User: My target is the quinol monooxygenase YgiN: MIIDLIKFTAKTDCIDSAIRAMKTQTAQNRRDEGCLMSHVFQSGRNPAELYMLLGWENREALEKHLAAPHDAEFRADMDDKIAGPPEFFDWTQLV
My starting nanobody is: EVQLVESGGGLVQPGGSLRLSCVGSGRTYRSYYMGWYRQAPGQEPEFLARISYFDKTTYADSVKGRFTISRDLAKSTVYLQMDYLKPEDTAVYYCNAYNAVTGDEAWGQGTQVTVSS

Here is the predicted structure of the unmutated complex.
């Protein structure tokens, strides 16, 4: 399984709209072929810090997702809601 | 670490077009702003264009309207379409990756573009 963990920092007045966009993307991700999990988390310490956790069966499934129209729509929707660039984490699942 | 490889440079007549490609690698590639710079002999490097994760683009005034940056996230590739080329565009063109969160930066090896009759 390929893990894709992404941190978005929302603008303080855009937290709710960013969460709504991420929830829509999560529902669409779960319909993508080879999507094994798609979850959104909010930091309890800083409510502007939002995380998306994705799991893909293989690299081909991830590449199809990255080329999907709904992913481009998500990026366009998030652009004006995020305070800076997203952070991508190079993590390996251990259990 | 992000690694970058440019291609697509060459010799072209004035008024012609070229498309440069830059293939990136590394698991955090999508974190980076991707950009193009050029350097002629004896000159300082010149910023040309940059594209973000959100496909937001920025252009230097010297190339605005003639050059177009784009990218394909699935292929980890950024492109520079160069139209209406002039002899003054002759330079080595470099792909750049910059992570605004970490400050990490990477450069490609460069590709020569020569605009001449």
């Amino acid at each position: 399984m390929i893990i894709d963990l992404i941190k978005f920092t929302a603008k303080t007045d855009c937290i709710d709209s960013a969460i709504r966009a991420m929830k829509t993307q999560t529902a669409q991700n779960r319909r993508d072929e080879g999507c094994l999990m798609s979850h959104v988390f909010q930091s309890g310490r800083n409510p502007a810090e939002l995380y998306m956790l994705l799991g893909w069966e293989n690299r081909e499934a991830l590449e199809k997702h990255l080329a999907a129209p709904h992913d481009a729509e998500f990026r366009a929707d998030m652009d004006d809601k995020i305070a800076g660039p997203p952070e991508f984490f190079d993590w390996t699942q251990l259990v | 670490e992000v690694q970058l490889v440019e291609s697509g440079g060459g010799l072209v007549q004035p008024g012609g077009s070229l498309r440069l490609s830059c293939v990136g690698s590394g698991r955090t590639y999508r974190s980076y702003y991707m950009g193009w710079y050029r350097q002629a002999p004896g000159q300082e490097p010149e910023f040309l264009a940059r594209i973000s994760y959100f496909d937001k683009t920025t252009y230097a005034d010297s190339v605005k309207g003639r050059f177009t940056i784009s990218r394909d996230l699935a292929k980890s590739t950024v492109y520079l379409q160069m139209d209406y080329l002039k002899p003054e565009d002759t330079a080595v063109y470099y792909c750049n990756a910059y992570n605004a969160v970490t400050g990490d930066e990477a450069w490609g090896q460069g590709t020569q573009v020569t605009v001449s009759s």
How does it sit?

Model: With each chain numbered sequentially, the binder's CDR1 residues Arg27 and Arg30 form salt bridges with target Asp90 and Asp4. In CDR2, Tyr53 and Phe54 lie between the target's Arg75 helix and Pro86 loop, while CDR3 touches target Pro85. All structures and effects here come from computational prediction, not measurement.

User: After p.Ser31Val, p.Tyr53Glu and p.Phe54Ile, does it bind more or less avidly?

Model: Far less avidly, the prediction suggests. The original residues hydrogen-bond to target Phe88's backbone and cover Arg75 and Pro86, but this design has no reliable placement. Losing both rings may matter, though the mutations cannot be separated.

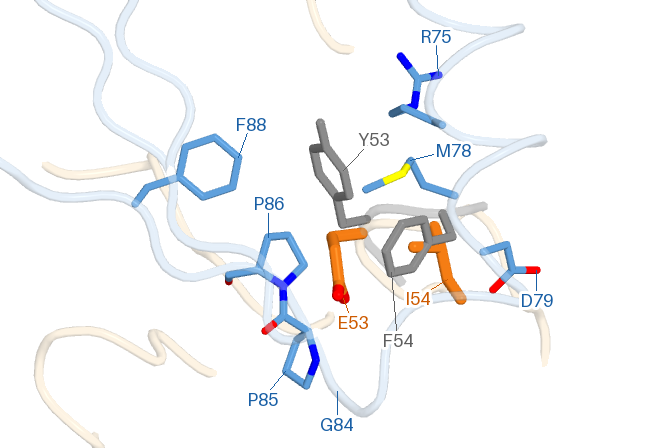
Mutations p.Phe54Ile and p.Tyr53Glu are overlaid on the earlier pose, with old side chains gray, new ones orange and target residues, including Arg75 and Pro86, blue. Throughout, dashed lines are the polar contacts of just the one model drawn; some don't hold up in repeat predictions, and the text doesn't count them.

User: Could p.Arg27Lys, p.Arg30Trp and p.Tyr33Pro boost binding?

Model: No, predicted binding falls, and the pose is uncertain. Tryptophan cannot replace Arg30's salt bridge to target Asp4, and proline may distort CDR1 where Tyr33 meets target Pro85.

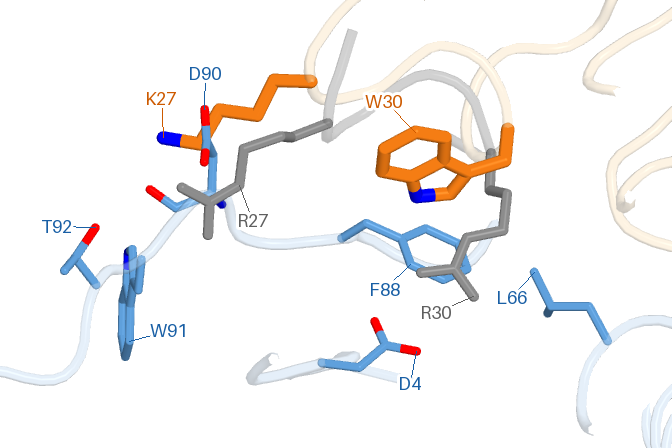
Mutations p.Arg30Trp and p.Arg27Lys are overlaid on the earlier pose, near target Asp4 and Asp90.

User: Your verdict on p.Ser31Gly: help, hindrance or neither?

Model: A predicted help, making this the incumbent, the design that subsequent mutations build on. Serine's hydrogen bond to target Phe88 disappears, and glycine only grazes Pro86 and Phe88, but binder Thr28 now rests on Phe88. Removing the side chain perhaps lets CDR1 settle better.

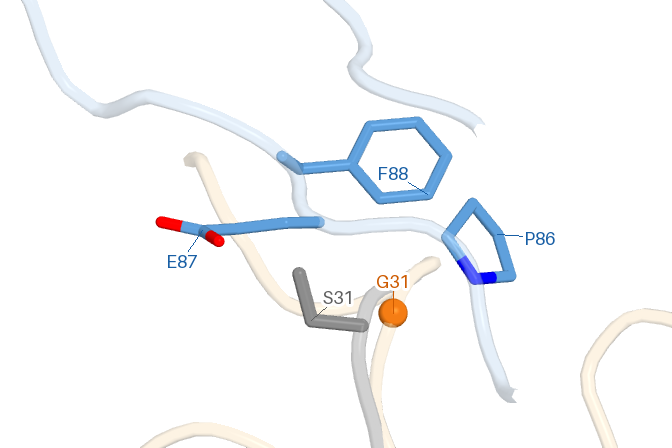
Mutation p.Ser31Gly appears beside target Pro86, Glu87 and Phe88.

User: Would you expect p.Arg27Val, p.Gly31Val and p.Lys56Tyr to loosen the hold?

Model: Yes, the modelled hold loosens greatly, with no dependable pose. The incumbent's Arg27 and Lys56 pair with target Asp90 and Asp79, so removing both charges while adding bulk at 31 is a plausible cause.

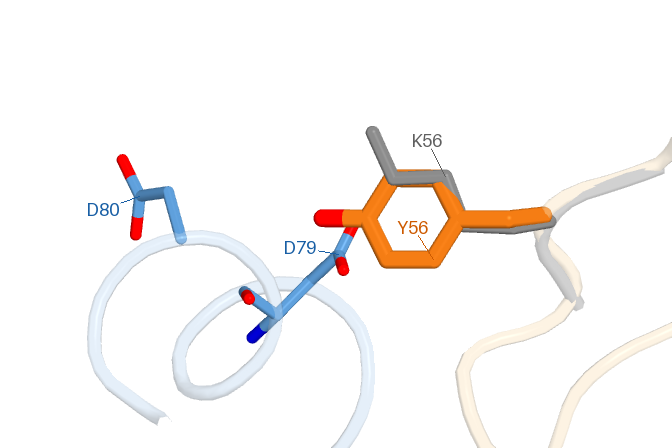
Mutation p.Lys56Tyr is overlaid on the earlier pose, near target Asp79 and Asp80.

User: Is binding better after p.Arg27Lys, p.Tyr33Ser and p.Val101Asn, or not?

Model: Better, by prediction, and all three carry forward. Lys27 keeps the salt bridge to target Asp90 but drops the hydrogen bond to Trp91, and Ser33 gives up target Pro85. Asn101 touches target Glu87, as valine does, and adds hydrogen bonds to the Pro85 and Pro86 backbone, which may outweigh those losses.

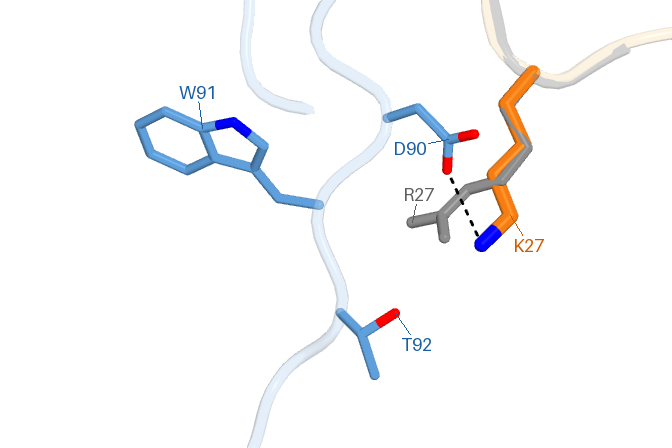
Mutation p.Arg27Lys appears beside target Asp90 and Trp91.

User: After p.Thr28Phe, p.Met34Ile and p.Asn99Tyr, is binding more or less avid?

Model: Apparently neither; predicted binding is about unchanged, so the incumbent stays. Phe28 extends threonine's contact with target Phe88 to Phe89 and Asp90, Tyr99 newly reaches target Pro85 and Pro86, and residue 34 remains off the interface. Losses may offset this, including binder Lys56's salt bridge and Asn101's bond to target Pro86.

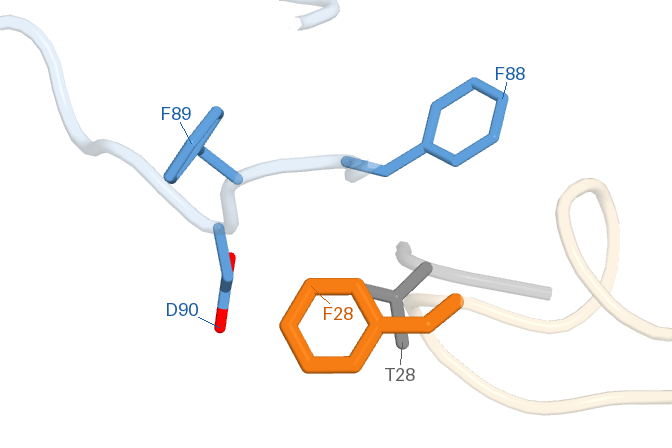
Mutation p.Thr28Phe appears beside target Phe88, Phe89 and Asp90.

User: Could p.Asn99Tyr alone boost binding?

Model: No, computed binding stays roughly level. Unlike asparagine, Tyr99 leans on target Pro85 and hydrogen-bonds to Pro86's backbone, but binder Asn101 loses its own bond there. It looks like an even trade within CDR3.

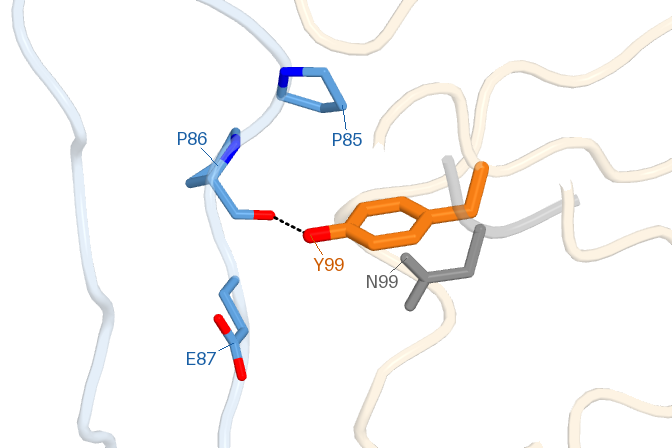
Mutation p.Asn99Tyr appears beside target Pro85, Pro86 and Glu87.

User: Are p.Arg30Lys and p.Phe54Val a help, a hindrance or neither?

Model: A large predicted hindrance. Lys30 retains the salt bridge to target Asp4 but loses Leu66. Val54 touches target Arg75 and Asp79, missing phenylalanine's reach to Ile82 and Pro85. Reduced hydrophobic contact at either position could be responsible.

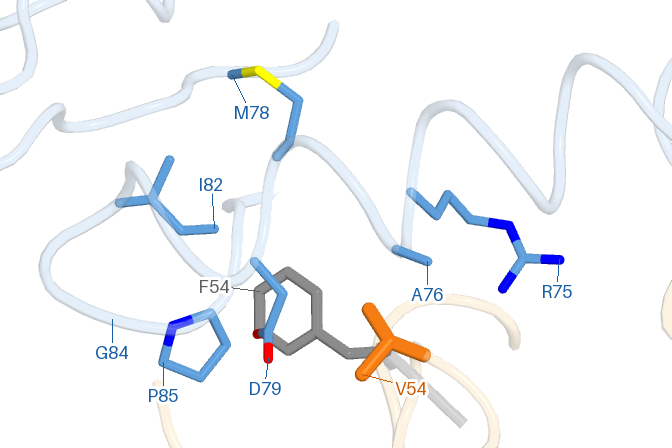
Mutation p.Phe54Val appears with target Arg75, Asp79 and Ile82.

User: Would p.Met34Ile with p.Asn99Tyr loosen the hold?

Model: No, the predicted hold tightens, giving a new incumbent. Tyr99 lies against target Pro85 and Pro86, taking over binder Asn101's hydrogen bond to the latter. Since tyrosine alone is neutral, Ile34 appears to contribute, yet neither it nor methionine steadily touches the target. The contacts leave its effect unexplained.

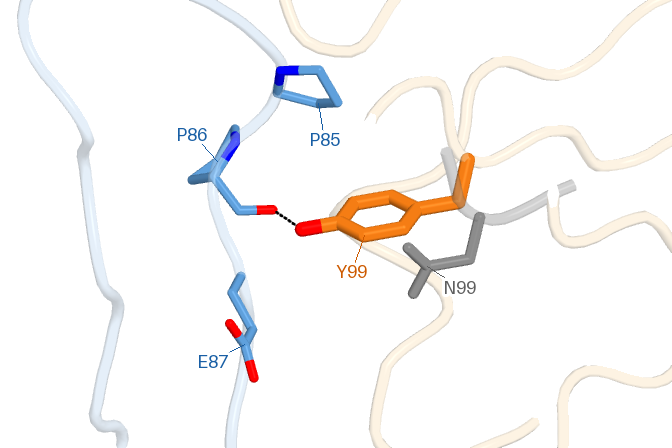
Mutation p.Asn99Tyr is shown with target Pro85 and Pro86.

User: Is binding better after p.Thr28Phe, p.Ser52Thr and p.Asp55Gly?

Model: Better, yes, as modelled, and this becomes the incumbent. Phe28 spans target Phe88 to Asp90, where threonine only brushes Phe88. Residue 52 stays out of contact, and Gly55 forfeits a salt bridge to target Arg75, yet binder Tyr53 and Phe54 both gain target Phe8. CDR2 may be reseating its rings. Phe28 cannot take sole credit, especially as its earlier appearance brings no gain.

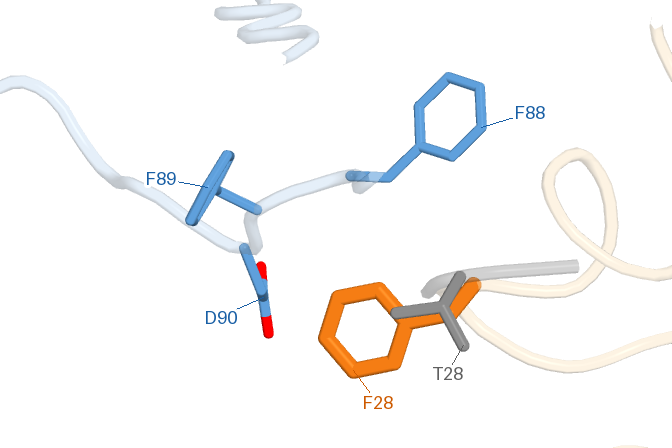
Mutation p.Thr28Phe is shown with target Phe88 through Asp90.

User: After p.Phe54His, does it bind more or less avidly?

Model: Far less avidly, in the prediction. Histidine hydrogen-bonds to target Arg75's backbone and keeps Met78, Asp79 and Ile82, but loses Phe8 and Pro86. This lone mutation suggests that the largely hydrophobic pocket suits phenylalanine better than a smaller, polar ring.

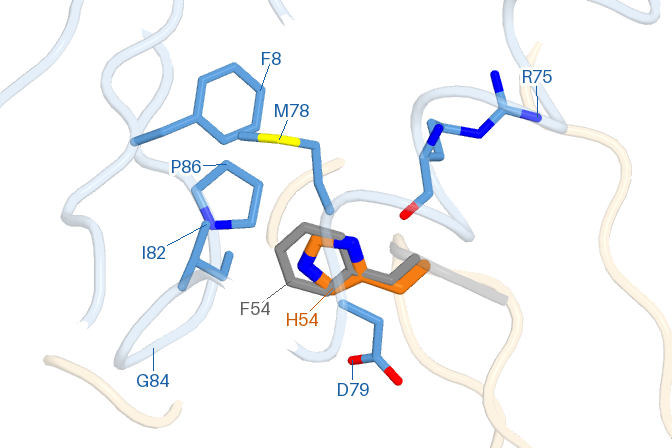
Mutation p.Phe54His appears among target Phe8, Arg75, Met78 and Ile82.

User: Could p.Phe28Tyr and p.Tyr99Trp boost binding?

Model: No, predicted binding drops sharply. Tyr28 keeps target Phe88 but loses Phe89 and Asp90, while Trp99 exchanges target Pro85 and the Pro86 hydrogen bond for Glu87. Both CDR2 rings also leave target Phe8. Being aromatic is apparently not enough.

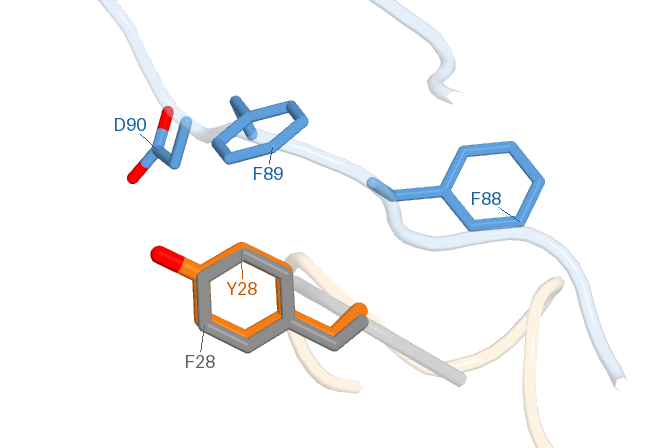
Mutation p.Phe28Tyr appears beside target Phe88, Phe89 and Asp90.

User: What is your verdict on p.Phe28Ile, p.Ala100Gly and p.Asn101Val?

Model: A hindrance, as computed. Ile28 reaches only Phe88 on the target strand. Val101 adds target Glu87, but Gly100 hardly meets Pro85, and binder Tyr99 shifts from the target's prolines to Phe88's backbone. Thinner coverage of either patch may be the cost.

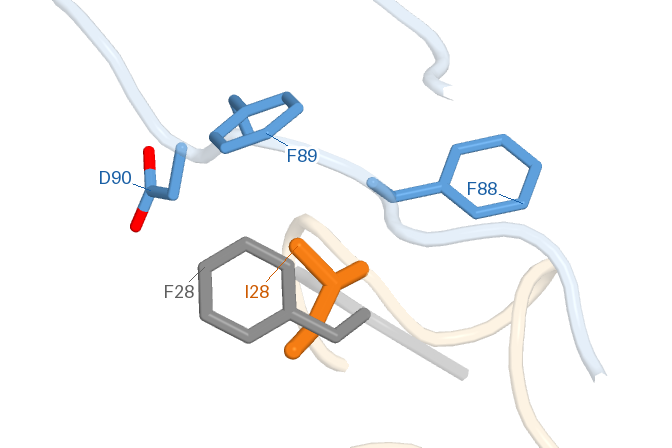
Mutation p.Phe28Ile appears beside target Phe88, Phe89 and Asp90.

User: Would you expect p.Phe28His, p.Phe54Leu and p.Asn101Lys to loosen the hold?

Model: Yes, it is predicted to loosen. His28 preserves phenylalanine's partners, but Leu54 loses target Phe8 and Met78. Lys101 swaps target Pro85 for a salt bridge with Glu87, while binder Tyr99 releases Pro85 and Pro86. The new charge pair seems insufficient compensation.

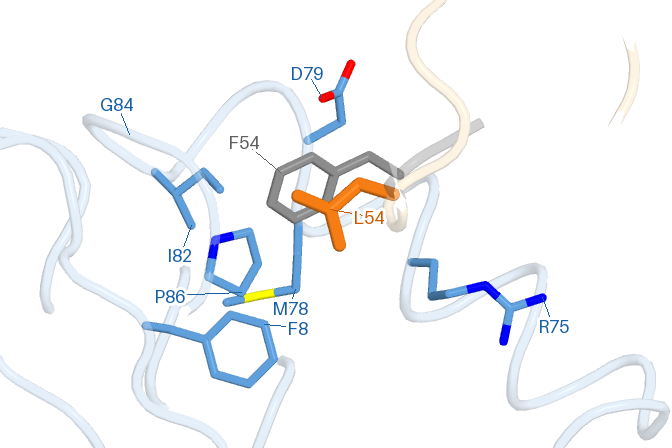
Mutation p.Phe54Leu appears among target Phe8, Met78 and Ile82.

User: Is binding better after p.Phe28Leu, p.Tyr53Phe and p.Phe54Asp, or not?

Model: Not better; the prediction is far worse and offers no trustworthy pose. All three original rings contact the target, and placing aspartate near target Asp79 and hydrophobic Met78 and Ile82 is probably unfavorable.

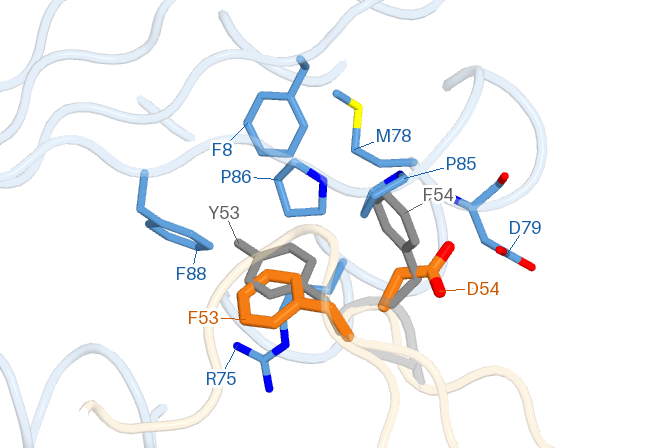
Mutations p.Phe54Asp and p.Tyr53Phe are overlaid on the earlier pose, near target Phe8, Arg75 and Asp79.

User: After p.Gly31Ile, p.Phe54Met and p.Tyr99Leu, is binding more or less avid?

Model: Much less avid, as modelled. Met54 retains phenylalanine's partners, but Leu99 loses tyrosine's grip on target Pro85 and Pro86. Ile31 presses on target Phe88, which glycine merely skims, and may displace the binder, whose framework loses contacts with target Arg75 and Leu66.

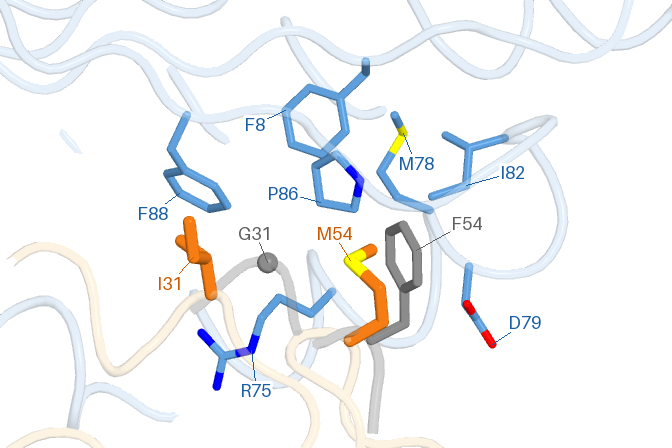
Mutations p.Phe54Met and p.Gly31Ile appear with target Phe8, Met78 and Phe88.

User: Could p.Arg30Gln, p.Gly31Asp and p.Phe54Ile boost binding?

Model: No, expected binding falls steeply, without a credible pose to explain it. The design removes the charge pairing with target Asp4, adds one near Phe88 and takes the ring from the Met78 pocket; any could contribute.

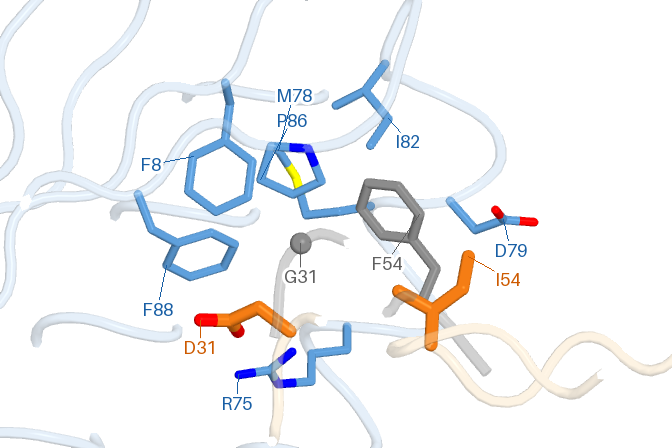
Mutations p.Phe54Ile and p.Gly31Asp are overlaid on the earlier pose, near target Met78, Pro86 and Phe88.

User: Which design comes out best?

Model: The incumbent carrying p.Arg27Lys, p.Thr28Phe, p.Ser31Gly, p.Tyr33Ser, p.Met34Ile, p.Ser52Thr, p.Asp55Gly, p.Asn99Tyr and p.Val101Asn, predicted to bind far better than the start. Its sequence is: EVQLVESGGGLVQPGGSLRLSCVGSGKFYRGYSIGWYRQAPGQEPEFLARITYFGKTTYADSVKGRFTISRDLAKSTVYLQMDYLKPEDTAVYYCNAYYANTGDEAWGQGTQVTVSS

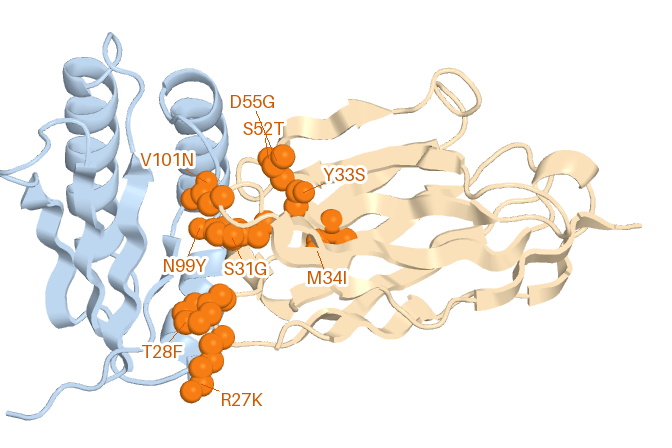
The final complex shows the target in pale blue and the binder in pale orange, with side chains that differ from the start as orange spheres.

User: What does this target want from a binder?

Model: The predictions favor an aromatic center: binder Phe54 against target Phe8, Met78, Ile82 and Pro86, with Tyr53 alongside. Around it, they favor positive residues, with Lys27, Arg30 and Lys56 facing target Asp90, Asp4 and Asp79. They also favor glycine at 31, Tyr99 on the target's prolines when accompanied by Ile34, and Phe28 along the target's Phe88 strand when accompanied by Thr52 and Gly55.

The clearest thing to avoid is histidine at binder position 54, and every other design replacing that phenylalanine also fares worse. More tentatively, because these mutations come in groups, the predictions disfavor bulk at 31, removing those positive charges, and exchanging Phe28 or Tyr99, even for other aromatics.